Target, an AMP-binding protein from Acinetobacter baumannii (possibly a single domain): HCNLNITSIMQHALIVYADQEIVTLKADGISKHRYTYKDAFERVAQFANALDRLNISSDAKVGTMAWNSFQHFELHYAIPCTGRIYHTINPKLAPEQLIQIINSAQDEVLIIEPDCLALVDSIYDNIKPVIKHFIVLGDPNKNLKAQFDFVFYEELIAPEQSYYDWPDIPEAVSY

Starting binder, a 70-residue minibinder: SSGFEMIIFYVDLEEDVPKFKNENGEEIDLDEDDSDNEELKKLFKQVKEVVKESRKRGKKNVLIIVSIFN

In silico complex, binder last:
């Protein structure tokens, strides 16, 4: 079985594999993204700092509609390593089910792929009392609009420091 | 569940024949796919192309991430 302390896995990989490449294959069968463990975990630290700057509760549930991207990979480290709860949400569920899931979980943050923006916009009135921040993955696109304020993941993390003082997370909390 | 699975391949490029391991360290055989899933076949072909590219770049290892929807 895997190591239950995700933070130590990340820190070990950064020490041993810093320059080794991570290649993400996109669904179009053509596009690739390529960077290193160092690049990835620096960005993980940047997102951790961003969550703190946004005053997200240290044990918050973070809802995600994410797939097929290096950003999705980064979320798997940043969210649990800060003590937060990674809450994956299937965007193909009926809107009523999505509303119920989000309101039941009390997700403070919703992180979504751009393709889900219209869906989330359509249920916004029913989930707005819960969600404090909406974050959109992918490349920033000024043409994307919704009835709610959102921030692009790339713009959110860009000004943040690439170092974070990782807390000591009990292994049970990370699952 | 989300319906998406992220598949991670840990590839040792110093071997003459590259070995593909999942996140649990278990060896995976990309050629033993008897699935009719054409998208999965295309993704495995792309994984092999990434290995060739990474060898040309002089890398000793590469991590390859593929997301699939179930």
């Amino acid at each position: 079985h895997c190591n239950l302390n995700i933070t130590s896995i990340m820190q070990h990989a950064l020490i041993v594999y810093a320059d080794q490449e991570i290649v993400t294959l996109k669904a179009d069968g053509i596009s690739k993204h390529r960077y290193t463990y160092k690049d990835a975990f620096e960005r993980v630290a940047q997102f951790a700092n961003a969550l703190d700057r946004l005053n997200i509760s240290s044990d918050a549930k973070v809802g995600t509609m994410a797939w097929n991207s290096f950003q999705h990979f980064e979320l798997h480290y940043a969210i649990p390593c800060t003590g937060r709860i990674y809450h994956t949400i299937n965007p193909k569920l009926a809107p009523e089910q999505l509303i119920q899931i989000i309101n039941s979980a009390q997700d403070e943050v919703l992180i979504i792929e751009p393709d889900c923006l219209a869906l989330v916009d359509s249920i916004y009135d029913n989930i707005k009392p819960v969600i404090k921040h909406f974050i959109v993955l992918g490349d920033p696109n000024k043409n994307l609009k919704a009835q709610f304020d959102f921030v692009f993941y790339e713009e959110l993390i860009a000004p943040e420091q690439s170092y974070y003082d990782w807390p000591d997370i009990p292994e049970a909390v990370s699952y | 569940s989300s319906g998406f699975e992220m598949i991670i391949f840990y590839v040792d490029l110093e071997e003459d024949v590259p070995k593909f391991k999942n996140e649990n360290g278990e060896e995976i055989d990309l050629d033993e796919d008897d699935s009719d899933n054409e998208e999965l076949k295309k993704l495995f072909k792309q994984v092999k192309e990434v290995v060739k590219e990474s060898r040309k770049r002089g890398k000793k290892n590469v991590l390859i991430i593929v997301s699939i929807f179930n």

The site centred on an exposed target strand, E21 to L25. The binder's third strand paired with it, the binder's helix lay against target L25, K32 and R34, and its first strand faced target W67, F73 and H76. All structures and effects reported here came from a structural model, and are plausible but untested predictions.

## Round 1: positions 2, 10 and 59

Together, S to D at position 2, Y to Q at position 10 and K to E at position 59 were predicted to be neutral for binding. Binder D2 gained a backbone hydrogen bond to target N90, while E59 put a like charge beside target E21, and these effects may have cancelled. Position 10 stayed marginal. The starting binder remained the running best.

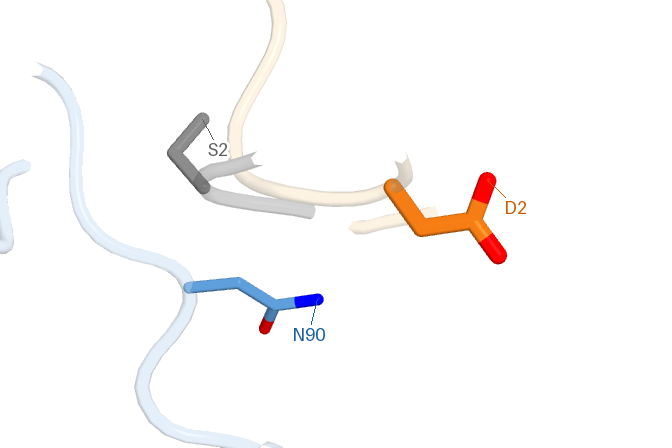
S to D at position 2 near target N90, with the old binder laid onto the new pose (old side chain gray, new orange, target blue). The close-ups each come from a single predicted structure, whose polar contacts are dashed; the description keeps to bonds found in a majority of the models.

## Round 2: positions 46, 64 and 69

Changing Q to H at position 46, I to W at position 64 and F to I at position 69 likely made the binder much looser. Binder Q46 and I64 had rested on target L25, and F69 on target K92. The variant could not be placed reliably, leaving the cause unresolved.

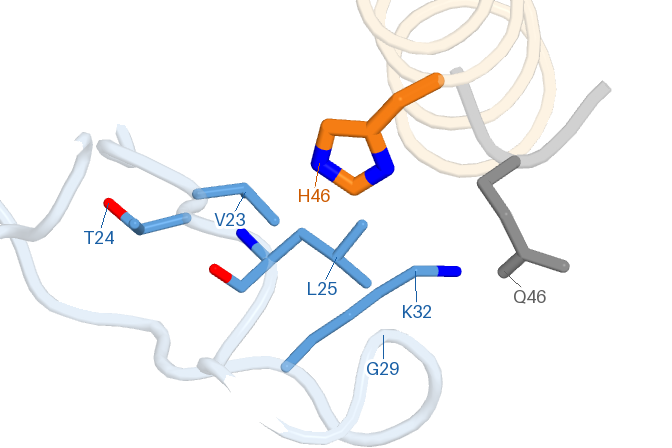
Q to H at position 46, with target V23, L25, G29 and K32.

## Round 3: position 10

Carrying Y to L at position 10, the binder was predicted to bind like the running best. Binder Y10 had only grazed target Y37, and leucine made no lasting contact, suggesting that this position contributed little.

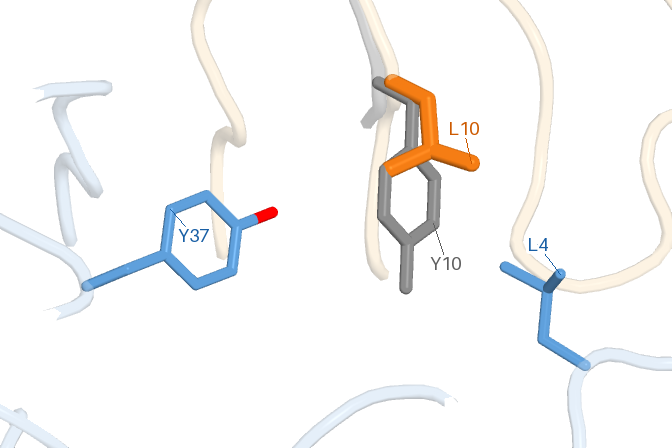
Y to L at position 10, with target L4 and Y37.

## Round 4: position 67

For S to V at position 67, the result was likely worse binding. Valine still touched target W67 but lacked the hydroxyl with which serine had bonded to the backbone of target N68. That loss probably mattered, although binder I8 and F69 also lost packing.

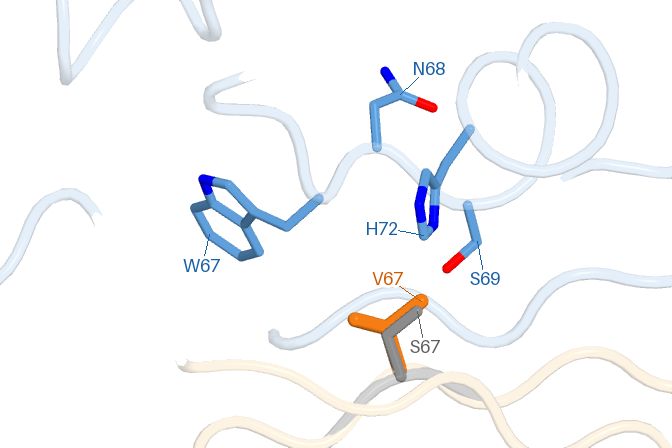
S to V at position 67, with target W67, N68, S69 and H72.

## Round 5: positions 47, 54 and 57

With V to Y at position 47, S to R at position 54 and R to Q at position 57, predicted affinity fell sharply. No dependable complex emerged. Removing binder R57's salt bridge to target E21, or adding a positive charge near target R34, could have contributed.

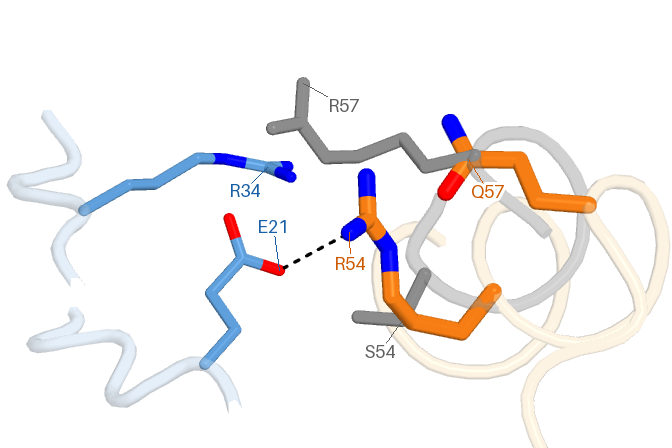
S to R at position 54 and R to Q at position 57, with target E21 and R34.

## Round 6: positions 4, 57 and 65

For F to L at position 4, R to M at position 57 and I to H at position 65, the computed verdict was reduced binding. Binder L4 touched target T88 instead of W67, and M57 lost the salt bridge to target E21. Binder H65 kept the strand pairing and hydrogen-bonded to target T24, but left I22. The effects could not be separated.

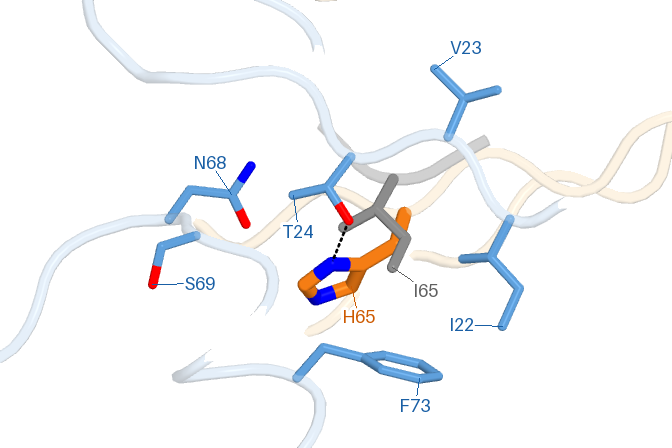
I to H at position 65, with target I22, T24 and F73.

## Round 7: position 3

The change of G to V at position 3 was predicted to be neutral for binding. Valine rested against target N90, which glycine had only brushed, but this extra loop contact apparently added little.

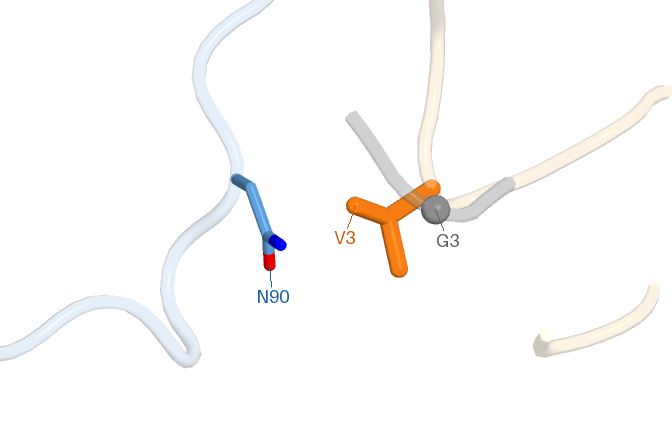
G to V at position 3, with target N90.

## Round 8: positions 61, 64 and 67

Changing N to D at position 61, I to V at position 64 and S to A at position 67 likely left the binder far looser. All lay on the pairing strand, where the original residues touched target Q20, L25 and N68, respectively. Loss of the serine hydroxyl was again a possible cause, but the binding geometry was too uncertain to tell.

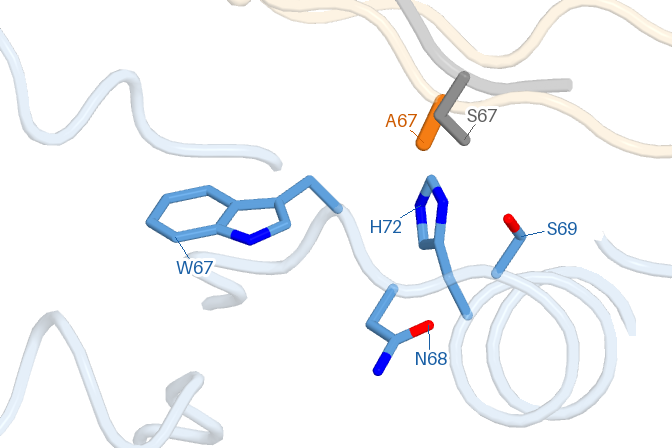
S to A at position 67, with target W67, N68, S69 and H72.

## Round 9: positions 6, 23 and 53

Carrying M to Q at position 6, E to L at position 23 and E to F at position 53, the binder was expected to bind much worse than the running best. No credible placement was found. Binder E23 had made no stable contact, so likelier causes were a polar side chain facing target F73 and the loss of salt bridges from binder E53 to target K32 and R34.

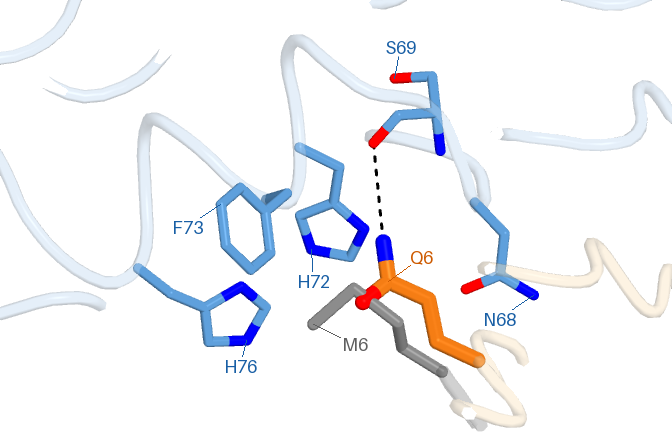
M to Q at position 6, with target H72, F73 and H76.

## Round 10: position 64

For I to W at position 64, the result was likely far worse binding. Isoleucine had packed against target L25, and the much larger indole ring may not have fitted, though the model gave no firm arrangement. This change alone could account for round 2.

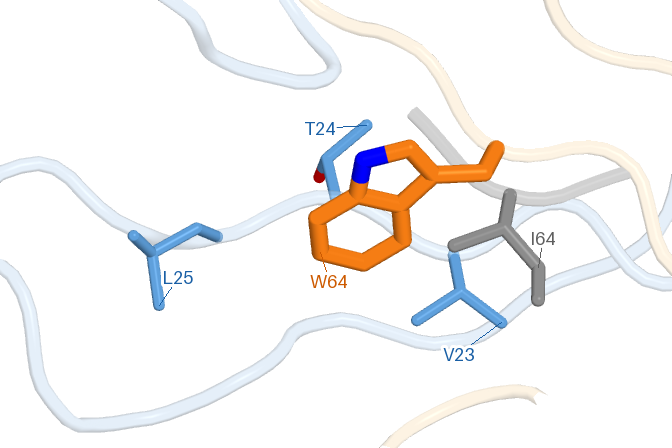
I to W at position 64, with target V23, T24 and L25.

## Round 11: position 50

With V to A at position 50, predicted affinity went down. The shorter side chain on the binder's helix still reached target K32 but no longer V23, probably leaving hydrophobic surface less well covered.

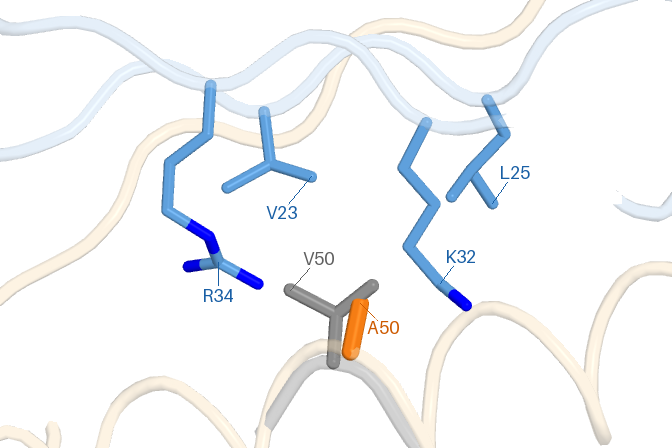
V to A at position 50, with target V23, L25, K32 and R34.

## Round 12: positions 2, 4 and 65

For S to N at position 2, F to Y at position 4 and I to V at position 65, the computed verdict was improved binding. This variant became the running best.

Binder F4 had packed only on target W67. Y4 sat among target T64, M65, A66, W67, H72, T88 and I89, its hydroxyl bonding to the T64 side chain and the T64 and A66 backbone. Binder N2 formed a backbone hydrogen bond with target N90 and reached L93 and I101, whereas serine had only skimmed the surface. Binder V65 kept the strand pairing but gave up packing on target I22 and T24. The tyrosine was a plausible contributor, but no change was tested alone.

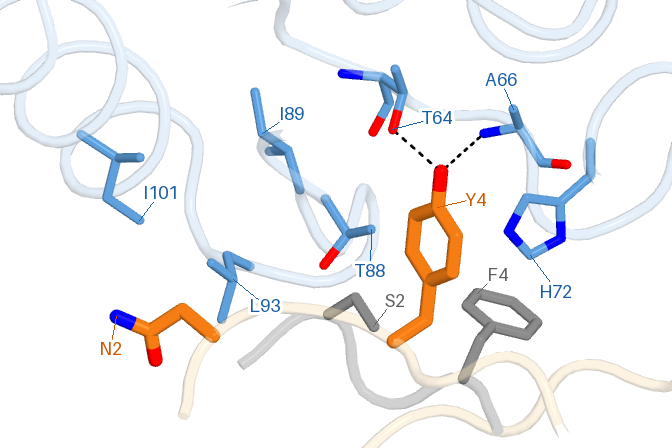
F to Y at position 4 and S to N at position 2, with target T64, A66, H72, T88, L93 and I101.

## Round 13: positions 4, 59 and 65

Together, Y to N at position 4, K to R at position 59 and V to P at position 65 were predicted to be very harmful to binding. Binder N4 contacted only target T88. Proline, which has no backbone NH, lost the hydrogen bonds to target V23 and L25. Binder R59 preserved a salt bridge to target E21, making the other changes the likelier causes.

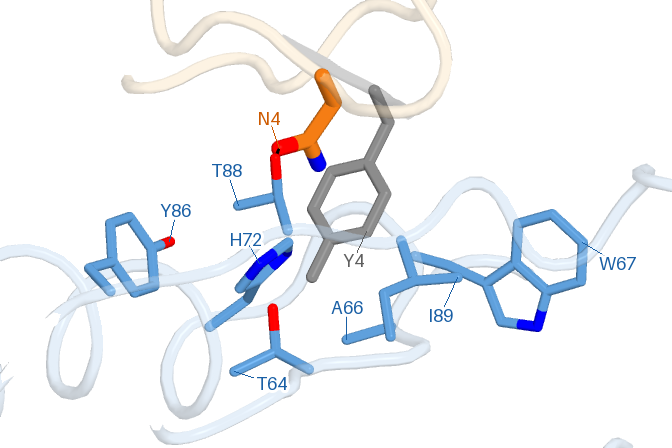
Y to N at position 4, with target T64, A66, W67, H72 and T88.

## Round 14: position 50

Changing V to A at position 50 likely made the binder tighter than the running best, and it was carried forward. As in round 11, alanine kept target K32 and lost V23, but here binder I64 took up packing on V23. That compensation may explain the reversal, with the effect depending on the changes adopted in round 12.

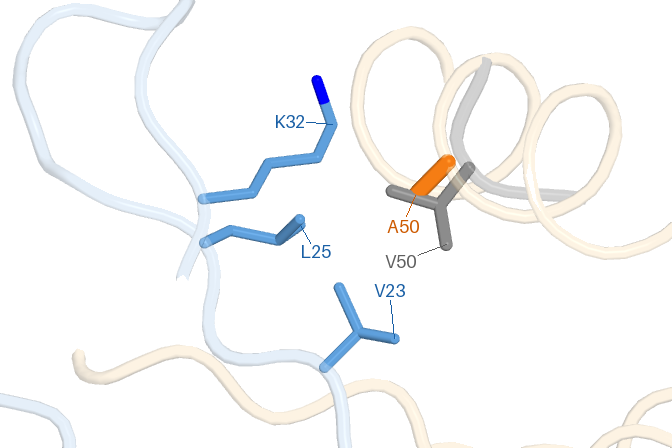
V to A at position 50, with target V23, L25 and K32.

## Round 15: position 54

Carrying S to M at position 54, the binder was predicted to bind far worse than the running best. Serine had hydrogen-bonded to target R34. Methionine could not replace that bond and may have crowded the helix face, although its placement was uncertain.

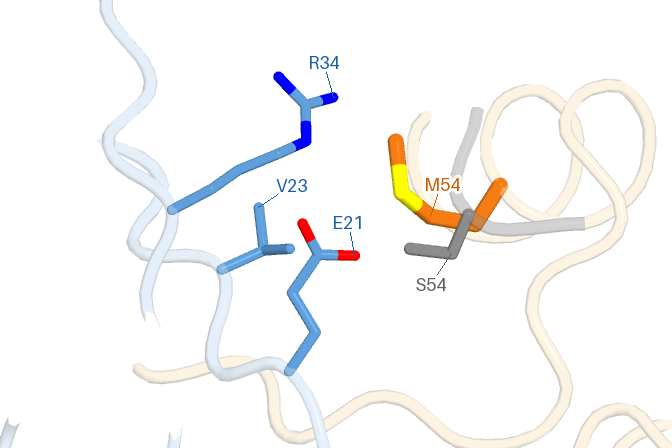
S to M at position 54, with target E21, V23 and R34.

## Round 16: positions 43, 54 and 61

For L to V at position 43, S to M at position 54 and N to E at position 61, the result was likely much worse binding. Binder L43 had lacked a persistent contact, and N61 had touched target Q20. No trustworthy complex was obtained, and the methionine alone could explain the loss.

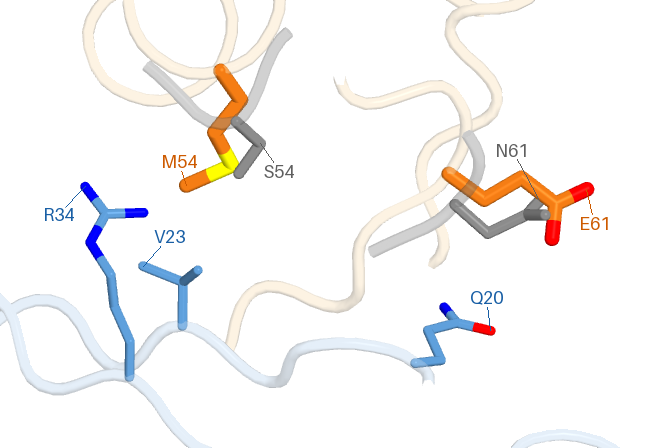
S to M at position 54 and N to E at position 61, with target Q20, V23 and R34.

## Round 17: positions 8, 54 and 69

With I to M at position 8, S to M at position 54 and F to L at position 69, predicted affinity dropped steeply. Binder M54 packed on target E21 and V23 without bonding to R34. Binder L69 kept target N90 and K92 but lost W67 and P91. New packing by binder M8 on target F73 apparently did not compensate.

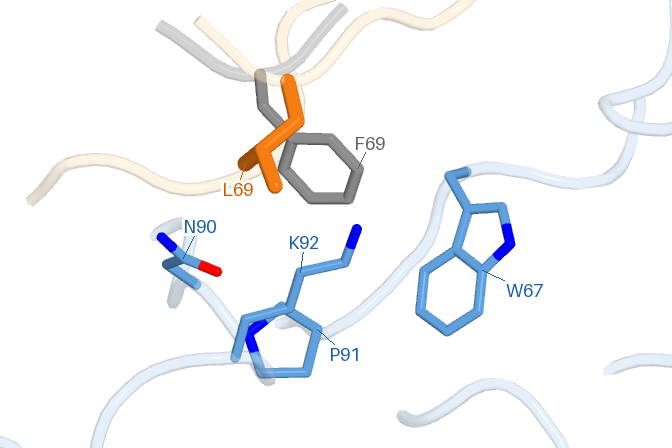
F to L at position 69, with target W67, N90, P91 and K92.

## Final design

The best design came from round 14 and combined N2, Y4, A50 and V65. It was predicted to bind far better than the starting binder, with a confidently modelled interface.

Final binder: SNGYEMIIFYVDLEEDVPKFKNENGEEIDLDEDDSDNEELKKLFKQVKEAVKESRKRGKKNVLIVVSIFN

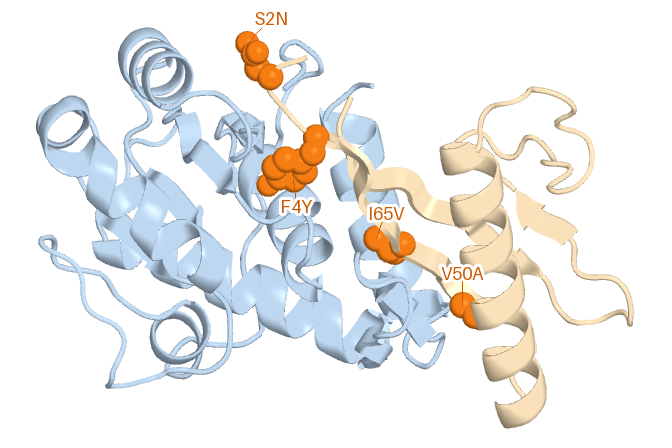
The final complex, with the target pale blue, the binder pale orange and side chains that differ from the start as orange spheres.

The predictions favored backbone pairing of binder L63 and V65 with target E21, V23 and L25, supported by a medium-sized aliphatic side chain at binder position 64 and a small hydroxyl at 67. They also favored tyrosine at binder position 4, reaching target T64 and A66, together with N2 along the target's N90 loop. Binder M6 covered target F73, and F69 covered target W67 and P91, though neither was varied alone.

On the binder's helix, the preferred arrangement set E53 against target K32 and R34, a small polar residue at 54 beside R34, and R57 against target E21. Alanine at binder position 50 was favored only alongside N2, Y4 and V65. The predictions argued against tryptophan at binder position 64, methionine at 54 and valine at 67 and, less directly, against proline in the pairing strand or removal of the salt bridges.